# Fitting an antibody to an acidic site on a SnoaL-like protein

Acidic surfaces hold water tightly, and a binder that covers their carboxylates must replace that water with hydrogen bonds or salt bridges. The site on this SnoaL-like domain-containing protein from Microbacteriaceae posed that problem with a complication: arginines, aromatic rings and prolines lay among its many acidic residues.

Target sequence: MIDIESWIAGYEKAWATDDAADVAALFTEDAEYFTAPHRDAITPRDAIVEWWLAEEEPADPTFAWGLVALTEETAVVEARTVYPGDRTYLTLWVIRFAPDGRARSFTEWFMEEPAESVS

Starting antibody Fv: VH: QVQLVQSGAEVKKPGSSVKVSCKASGYIFGNLILSWVRQAPGQGLEYLGIIDTLFDYTNYNEKFKGRVTITADKSTSTAYMELSSLRSEDTAVYYCARALIDRYRGRWSIAVWGQGTMVTVSS VL: DVVMTQSPLSLPVTLGQPASISCRSSQSNPDYNPNDYLYWFQQRPGQSPRRLIYKGSNLDSGVPDRFSGSGSGTDFTLKISRVEAEDVGVYYCMQNLQTPPTFGQGTKLEIK

In silico complex, binder last:
């Protein structure tokens, strides 16, 4: 049974720590990570870990998420990531799980929120 | 730890071409994004282009488009920069450097640099 | 292309004293934090450039904490709180808010 709350907490931990073991714990050895649905996957897990640790992001993002759908093998998550003083991203994650609870596939659809309309 | 080792210095005549190699180690090659930058003697730094081996695409500084070609050979973990129709003003040290991309925006920084390759264009 | 203008171009400093290098961009984009696309490099005599600061204020691995970066809008600053002999070299800013990435002309730091 998928424990999406624990998996997302693991993702947030890996995001905060930038620790190779924390990143690796999220994925199966043969996992595919799609940074956008039209891009080729980053694969396998060692490549995902390397890519994750090499990313450079604006400082101190905040992250909020909600579950949209959950099946036996798949979770769909919507999320909001705020980079203070920069932009907000609205994302949809489609995550397909192995029986052991690790992701074998992760796909992100993201949209940049316009900066105006703040009141 | 990523290391970038470039080919040796070259002396070329005007009108010819030069091809500089950059071998990467300590890196899963499918994730390698390399930028090329040059520095004329006593001058500043100038971007030439970038290759993304993960997605097999390139981008060139428009100033050099048509003269610069950047390629990679995944089997040897080596990228190449070729500059054609050389002139004396192309005399410079040519660097390859690892580029790091932000998650959403497709922009990059330039992080680890190779040792540089001196290219001298003289008649 | 975005033009990056550094000042001063030559910076003699007494050992142990602070140093400050300015970098100004010819353009900004109000929808983006320009610090997140601003980088600083050090080139010691006879060496390849070395990244010091990425995304405006983050120190690269192994860079001493006497270095700091800041900025807003089109104006950016690299500071060295106490200059050491090993800091001699040329310092460059780089922007990649708009492609192509462009560099400042460099600031040569020397011990006087």
């Amino acid at each position: 049974m998928i424990d999406i709350e624990s998996w997302i907490a693991g993702y947030e931990k890996a995001w905060a720590t930038d620790d190779a073991a924390d990143v690796a714990a999220l994925f199966t050895e043969d996992a595919e990570y799609f940074t956008a649905p039209h891009r080729d996957a980053i694969t396998p897990r060692d490549a995902i870990v390397e890519w994750w640790l090499a990313e450079e992001e604006p400082a101190d993002p905040t992250f909020a998420w909600g579950l949209v759908a959950l099946t036996e093998e798949t979770a769909v998550v919507e999320a909001r990531t705020v980079y203070p003083g920069d932009r907000t991203y609205l994302t949809l994650w489609v995550i397909r799980f192995a029986p052991d609870g690790r992701a074998r596939s992760f796909t992100e659809w993201f949209m940049e929120e316009p900066a105006e309309s703040v009141s | 730890q990523v290391q970038l080792v470039q080919s040796g210095a070259e002396v070329k005549k005007p009108g010819s071409s030069v091809k500089v190699s950059c071998k990467a180690s300590g890196y899963i090659f499918g994730n390698l994004i390399l930028s090329w930058v040059r520095q004329a003697p006593g001058q500043g730094l100038e971007y030439l282009g970038i290759i993304d081996t993960l997605f097999d695409y390139t981008n060139y500084n428009e100033k050099f488009k048509g003269r610069v070609t950047i390629t990679a050979d995944k089997s040897t973990s080596t990228a190449y920069m070729e500059l054609s129709s050389l002139r004396s003003e192309d005399t410079a040290v040519y660097y390859c450097a690892r580029a790091l991309i932000d998650r959403y925006r497709g922009r990059w920084s330039i992080a680890v640099w190779g040792q540089g390759t001196m290219v001298t264009v003289s008649s | 292309d975005v033009v990056m203008t550094q000042s001063p171009l030559s910076l003699p400093v007494t050992l142990g004293q602070p140093a400050s290098i300015s970098c100004r961009s010819s353009q900004s984009n109000p929808d983006y934090n320009p610090n997140d696309y601003l980088y600083w490099f050090q080139q010691r005599p006879g060496q390849s450039p070395r990244r010091l600061i990425y995304k405006g204020s983050n120190l690269d691995s192994g860079v001493p904490d006497r270095f700091s970066g800041s900025g807003s809008g089109t104006d950016f600053t690299l500071k060295i709180s106490r200059v050491e002999a090993e800091d001699v070299g040329v310092y460059y800013c780089m922007q990649n808010l708009q492609t192509p990435p462009t560099f400042g002309q460099g600031t040569k730091l020397e011990i006087k």

All structures and effects on binding described here were computed, and none was tested experimentally. The prefixes H: and L: mark the antibody's heavy and light chains, and unprefixed residues belong to the target. Numbering is sequential along each chain.

In the starting model, CDR-H1 lay against the helix bearing Glu50, CDR-H3 reached Glu55 and the aromatic patch around Tyr89, and the light chain met Glu56. Each mutant was compared with its parent sequence, the best design up to that point.

## 1. H:I28E, H:L100V, H:Y104N and H:R105E

Engineered into the starting design, H:I28E, H:L100V, H:Y104N and H:R105E greatly loosened predicted binding. No reliable pose emerged, leaving only the old contacts as clues. H:Ile28 had rested against Asp46 and Glu50, where a glutamate might be repelled. In CDR-H3, H:Leu100 had covered Ala54 and Glu56, H:Tyr104 had occupied the aromatic patch, and H:Arg105 had paired with Asp86. No single substitution could be blamed, and all were dropped.

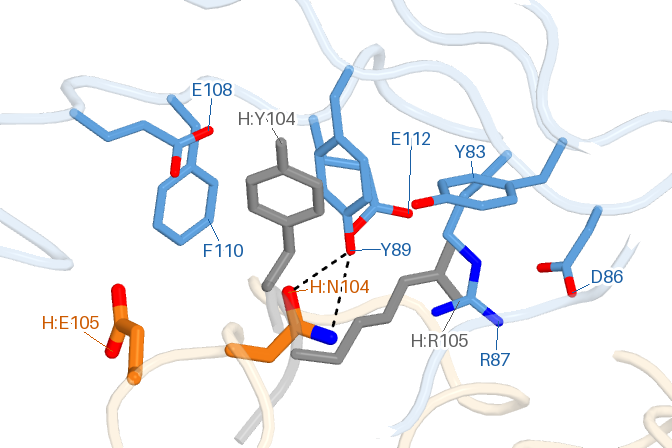
H:Y104N and H:R105E near Tyr83, Asp86, Arg87 and Tyr89, with old side chains gray, new ones orange and target residues blue. Each close-up shows one of several predicted models, with close polar atoms joined by dashes; the description keeps to bonds found in a majority of the models.

## 2. H:W108Y

Modeled binding after H:W108Y was much stronger, and the substitution was carried forward. Neither ring at this CDR-H3 position touched the target consistently, so direct contacts did not explain the gain. The smaller side chain may have let the loop settle differently, since the pose shifted. H:Phe29 came against Val49 and Glu50, and H:Asn31 gained a backbone hydrogen bond to Glu50 as H:Ile28 lost one.

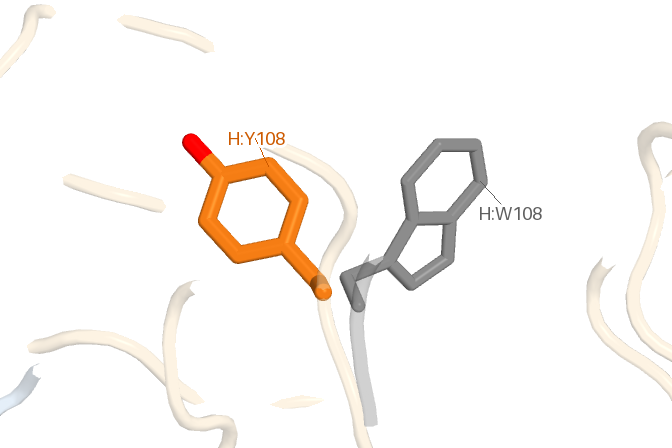
H:W108Y, with no target residue near enough to be drawn.

## 3. L:Y32R

No effect on affinity was expected from L:Y32R. This CDR-L1 tyrosine had hydrogen-bonded to Glu112 in the starting model but had no lasting partner in the parent sequence, and arginine found none either. Added positive charge alone apparently offered little, even against an acidic target. The tyrosine stayed.

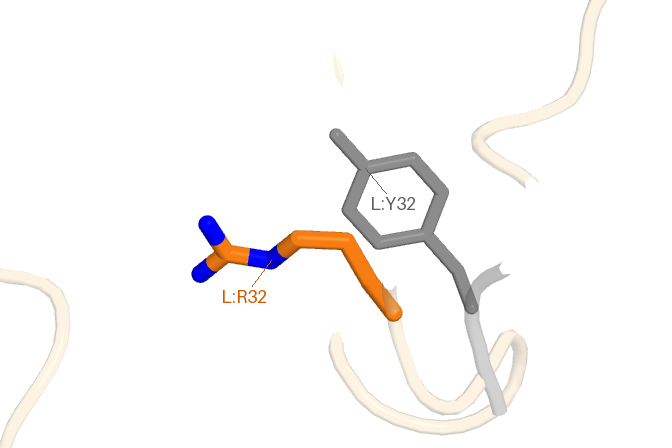
L:Y32R, with no target residue within drawing range.

## 4. H:F55Y, H:Y104W, L:D36E and L:N58T

If tested, the mutant with H:F55Y, H:Y104W, L:D36E and L:N58T would be expected to come out behind the parent sequence. In a shifted pose, H:Trp104 spread across the aromatic patch and hydrogen-bonded to Glu108, while H:Tyr55 in CDR-H2 met Thr35 and Arg39 instead of Ile42 and Trp51. The light chain lost the salt bridge from L:Asp36 to Arg87 and the hold of L:Asn58 on Pro58 and the Ala59 backbone. These losses may have outweighed the larger ring's contacts, and the set was discarded.

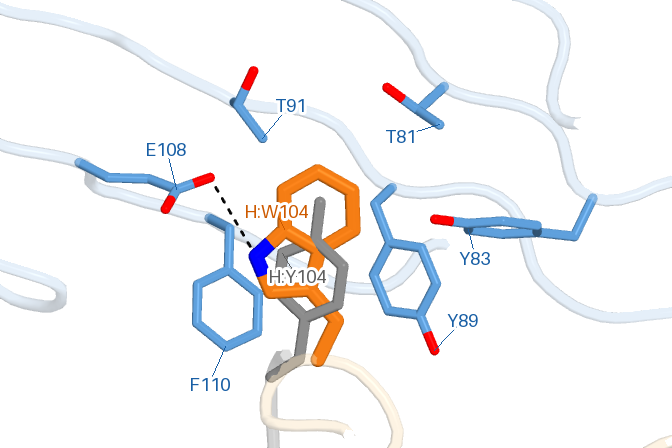
H:Y104W among Thr81, Tyr83, Tyr89, Thr91, Glu108 and Phe110.

## 5. H:L54Y, H:D102N, L:N33Y and L:D36L

Introduced together, H:L54Y, H:D102N, L:N33Y and L:D36L sharply weakened computed binding and were not kept. H:Leu54 in CDR-H2 had fitted against Ala47, Glu50 and Trp51, whereas the tyrosine lay by His38 and Arg39 in a different pose. H:Asn102 bonded to the Glu56 backbone, and both new light-chain residues leaned on Pro58, but the salt bridge to Arg87 was gone. The new contacts apparently did not make up for the old arrangement.

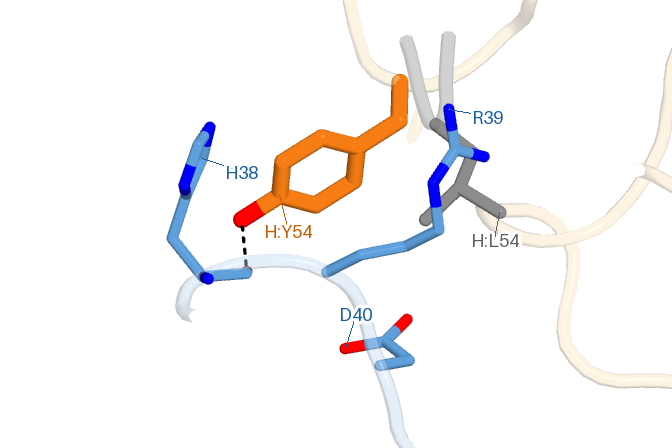
H:L54Y beside His38, Arg39 and Asp40, with the earlier binder superimposed on the mutant's pose.

## 6. H:N31Q, H:F55Y, H:I101Q and H:Y104F

Binding after H:N31Q, H:F55Y, H:I101Q and H:Y104F was predicted to be far weaker, so the parent sequence stood. H:Asn31 had hydrogen-bonded to Glu50, and the H:Ile101 backbone had paired with the backbones of Ala54 and Glu56. As the pose shifted, both glutamines merely grazed the target. H:Phe104 kept the aromatic packing, while H:Tyr55 again left Ile42 and Trp51. The lost hydrogen bonds were a plausible cost, though no substitution was isolated.

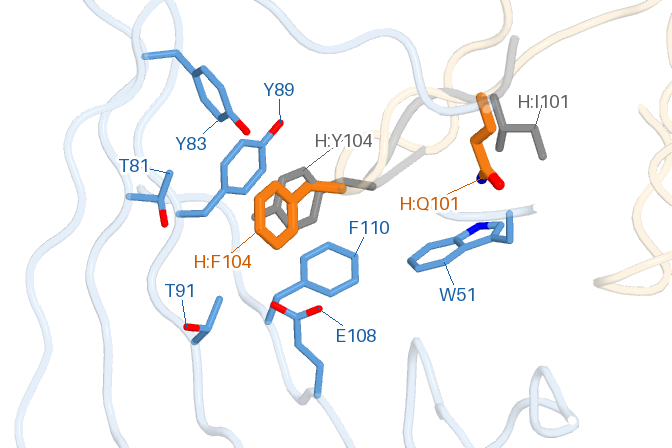
H:Y104F and H:I101Q with Trp51, Tyr83, Tyr89, Glu108 and Phe110.

## 7. H:Y104E

The expected effect of H:Y104E on affinity was negligible, and it was not adopted. The tyrosine had nestled against Tyr83, Tyr89 and Phe110, whereas glutamate made no persistent contact. Neighboring H:Arg103 also lost its bonds to Tyr11, Glu55 and Glu56, while H:Ile101 gained packing against Ala54. The contacts did not explain so mild a result, which suggested that the ring contributed less than its position implied.

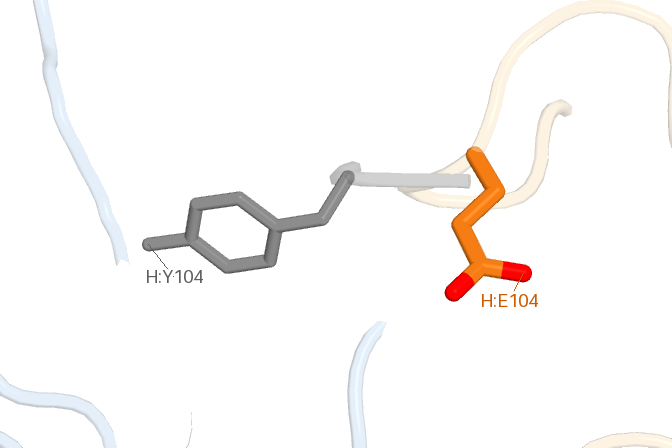
H:Y104E, with the earlier binder superimposed on the mutant's pose and no target residue close enough to show.

## 8. H:F55I, H:R103P, H:R105G and L:D36A

A mutant carrying H:F55I, H:R103P, H:R105G and L:D36A was predicted to fall far behind the parent sequence and was set aside. H:Arg103 had formed salt bridges with Glu55 and Glu108 and hydrogen bonds with Tyr11 and the Glu56 backbone. Proline, which has neither a charge nor a backbone NH, kept only the packing against Glu55. The salt bridges from H:Arg105 to Glu112 and from L:Asp36 to Arg87 also vanished, as did the contact of H:Phe55 with Ile42 and Trp51. The damage may have been cumulative.

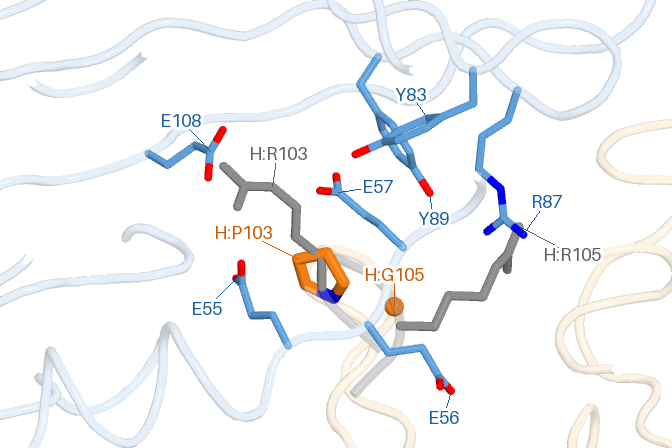
H:R103P and H:R105G near Glu55, Glu56, Arg87 and Glu108.

## 9. H:R98V, H:L100Y, L:N33L and L:N58F

Built into the parent sequence, H:R98V, H:L100Y, L:N33L and L:N58F severely loosened modeled binding and were rejected. The mutant could not be placed on the target with confidence. Previously, H:Arg98 had hydrogen-bonded to the Leu53 backbone, H:Leu100 had sat against Ala54 and Glu56, and L:Asn58 had bonded to the Ala59 backbone, while L:Asn33 only brushed Arg87. Either lost hydrogen bonds or crowding by the new rings could have been responsible.

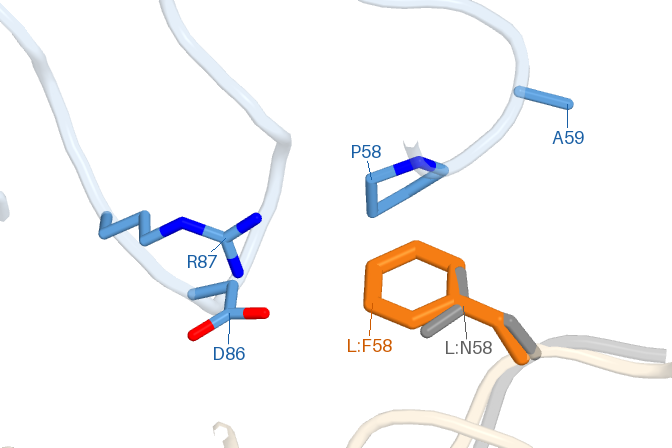
L:N58F with Pro58, Ala59, Asp86 and Arg87.

## 10. H:R98V

Computed binding after H:R98V alone was also much weaker, again without a dependable pose. This substitution was therefore sufficient for a large loss, although its earlier companions were not necessarily harmless. A valine side chain cannot donate a hydrogen bond to the Leu53 backbone, and the arginine, at the base of CDR-H3, may also have supported the loop's shape. H:Arg98 was retained.

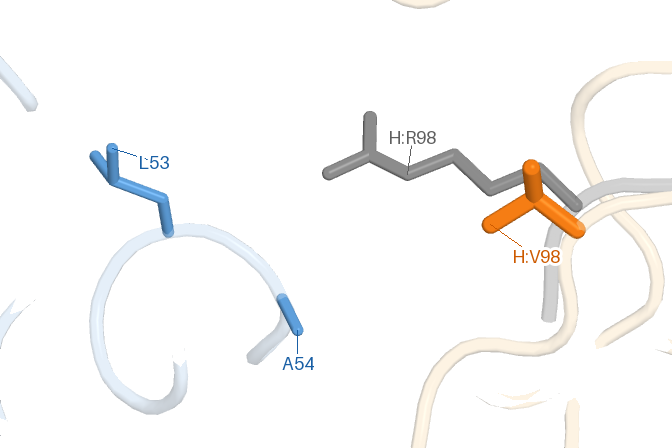
H:R98V beside Leu53 and Ala54, with the mutant superimposed on the earlier pose.

## 11. H:F29S

The predicted effect of H:F29S on affinity was beneficial, and it joined the parent sequence. The CDR-H1 phenylalanine had lain across Asp46, Val49 and Glu50. Serine kept the Asp46 contact and the backbone hydrogen bond to Glu50, and added a side-chain bond to that same residue. A small hydroxyl probably suited this acidic helix better than a nonpolar ring did. Adjustments elsewhere, including a new salt bridge from H:Asp102 to Arg87, may have contributed.

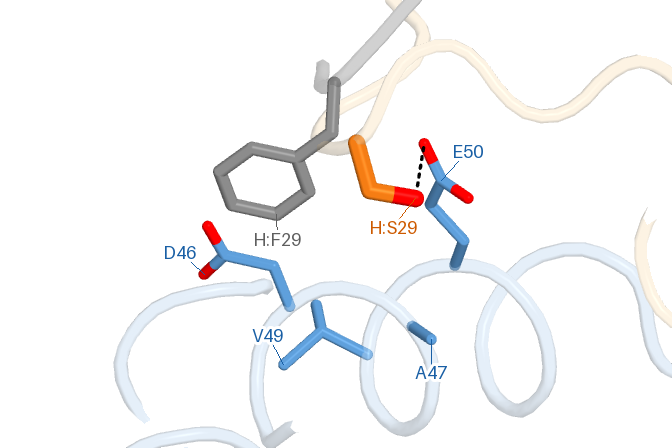
H:F29S alongside Asp46, Ala47, Val49 and Glu50.

## 12. H:N31Y, H:R105T, L:Y32R and L:D36S

In a binding test, the mutant with H:N31Y, H:R105T, L:Y32R and L:D36S would be expected to come out ahead, and it became the parent sequence. H:Tyr31 settled onto Ala47 and Glu50, which the asparagine had by then only skimmed. H:Thr105 gave up the salt bridge to Glu112, but L:Arg32 took it over, also bonding to the Glu113 backbone and lying along Pro114 and Ala115. L:Ser36 hydrogen-bonded to Arg87 without placing a negative charge near Asp86.

L:Y32R had been neutral in mutant 3, so its new contacts appeared to depend on context, perhaps on H:Arg105 vacating Glu112. The credit belonged to the combination.

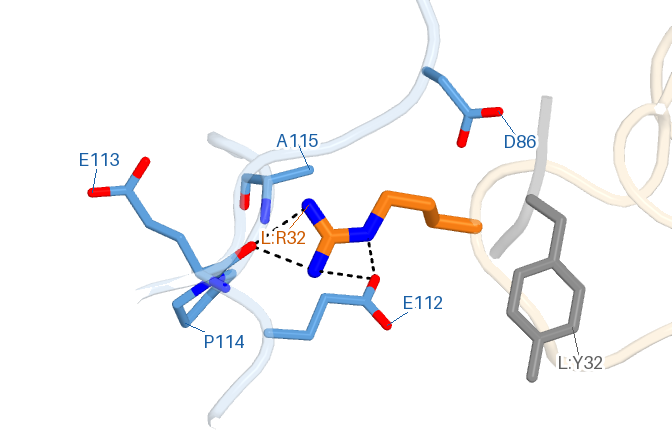
L:Y32R with Asp86, Glu112, Glu113, Pro114 and Ala115.

## 13. H:L54I

Placed in the parent sequence, H:L54I preserved predicted binding and was not carried forward. Leucine had touched Ala47 and Trp51, while isoleucine touched Glu50 and Trp51. Nearby, H:Phe55 lost its contact with Trp51 and H:Tyr31 gained one with Asp46. Either aliphatic isomer seemed able to cover this face of the helix.

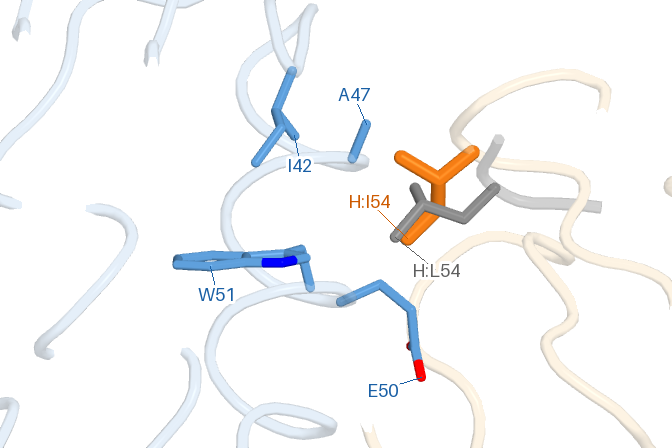
H:L54I near Ile42, Ala47, Glu50 and Trp51.

## 14. H:D102I

Modeled binding after H:D102I was weaker, so the CDR-H3 aspartate stayed. It had scarcely reached Glu56, whereas isoleucine pressed against Glu57 and Pro58. However, the pose shifted, separating H:Ile28 from Ala20 and H:Tyr31 from Ala47 and Glu50. The local gain in packing may have come at the expense of the CDR-H1 fit.

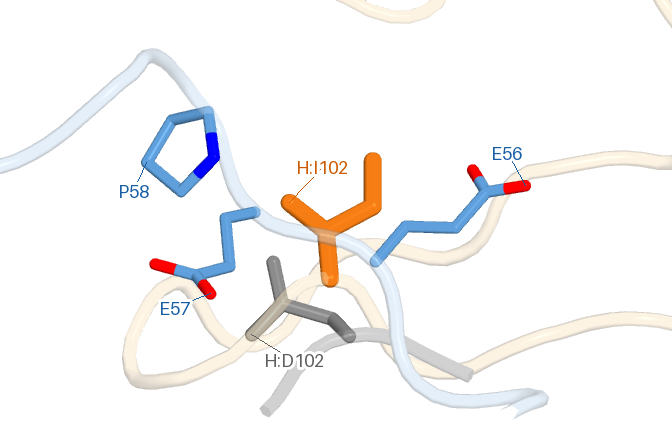
H:D102I beside Glu56, Glu57 and Pro58.

## 15. H:R103H

For H:R103H, essentially no change in affinity was expected, and the arginine remained. Histidine gave up the salt bridge to Glu108 and the bonds to Tyr11 and the Glu56 backbone, but it hydrogen-bonded to Glu55 and Glu108 and rested against Trp51. A polar ring could apparently stand in for the arginine's full positive charge.

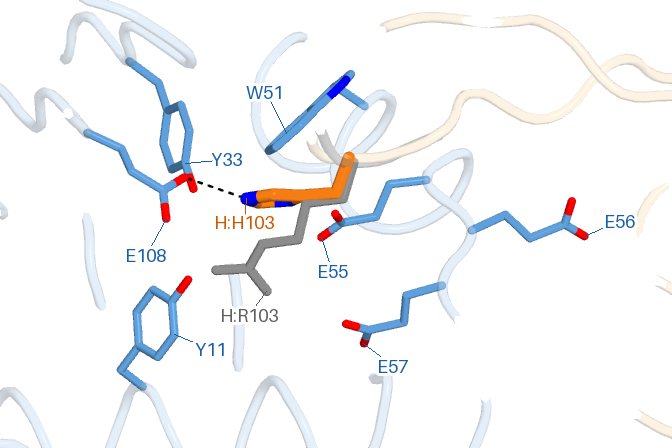
H:R103H among target residues including Tyr11, Trp51, Glu55 and Glu108.

## 16. L:N33R

The L:N33R mutant was predicted to come out level with the parent sequence and was not adopted. The CDR-L1 asparagine had hydrogen-bonded to Asp86, whereas arginine lay against Arg87 and Ala115 without forming a salt bridge. Adjacent L:Arg32 lost its packing against Glu112 and Pro114 and its bond to Glu113, so gains and losses may have canceled.

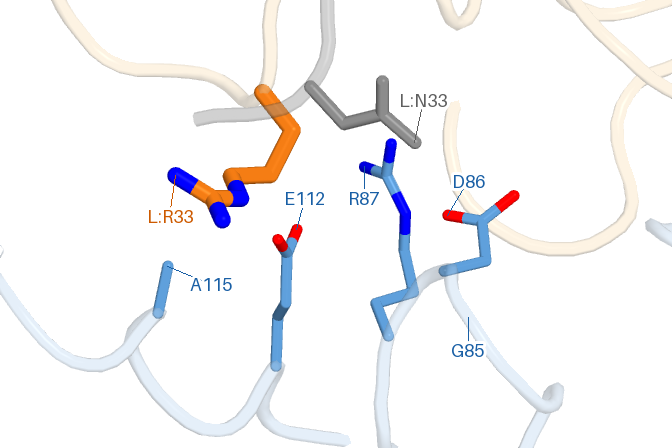
L:N33R with Gly85, Asp86, Arg87, Glu112 and Ala115.

## The resulting design

Mutant 12 was the best design overall: VH: QVQLVQSGAEVKKPGSSVKVSCKASGYISGYLILSWVRQAPGQGLEYLGIIDTLFDYTNYNEKFKGRVTITADKSTSTAYMELSSLRSEDTAVYYCARALIDRYTGRYSIAVWGQGTMVTVSS VL: DVVMTQSPLSLPVTLGQPASISCRSSQSNPDRNPNSYLYWFQQRPGQSPRRLIYKGSNLDSGVPDRFSGSGSGTDFTLKISRVEAEDVGVYYCMQNLQTPPTFGQGTKLEIK

It carried H:F29S, H:N31Y, H:R105T, H:W108Y, L:Y32R and L:D36S. Its predicted binding was far stronger than that of the starting antibody, and its interface was modeled with confidence.

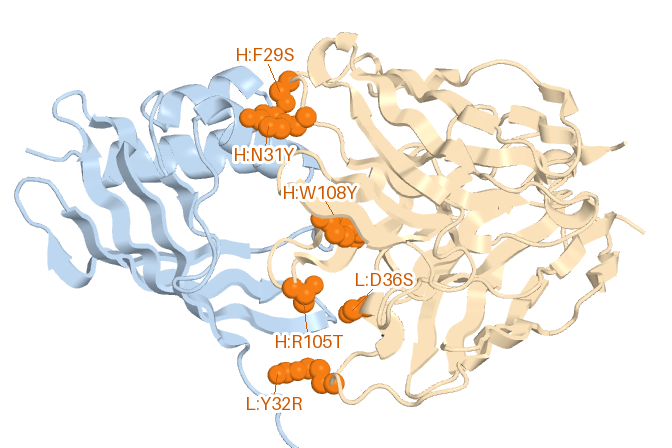
The final complex, with the target pale blue, the antibody pale orange and side chains that differ from the start as orange spheres.

## What this target wants from a binder

The predictions favored a CDR-H3 that held the target's backbone from Leu53 to Glu56. H:Arg98 had the clearest support from a single substitution. H:Ile101 supplied backbone hydrogen bonds and H:Leu100 supplied packing, while H:Ser109, L:Arg51, L:Tyr54 and L:Lys55 surrounded Glu56, and L:Asn58 bonded to the Ala59 backbone. At H:103, either arginine or histidine served as a hydrogen-bond donor toward Glu108. At H:108, tyrosine was strongly preferred to tryptophan despite making no lasting contact.

Along the Glu50 helix, the models favored a small hydroxyl at H:29 and an aliphatic side chain at H:54, with H:Tyr31 and H:Phe55 packing alongside. Near the mixed charges of Asp86, Arg87 and Glu112, they favored a combination that included arginine at L:32 and small, neutral polar residues at L:36 and H:105.

The predictions argued against valine at H:98 and isoleucine at H:102. Tyrosine at H:54 or H:55, proline at H:103 and replacement of L:Asn58 were suspect too, though they appeared only in combinations. An added arginine without an acidic partner brought no predicted benefit, and extra packing did not pay when established contacts were lost elsewhere.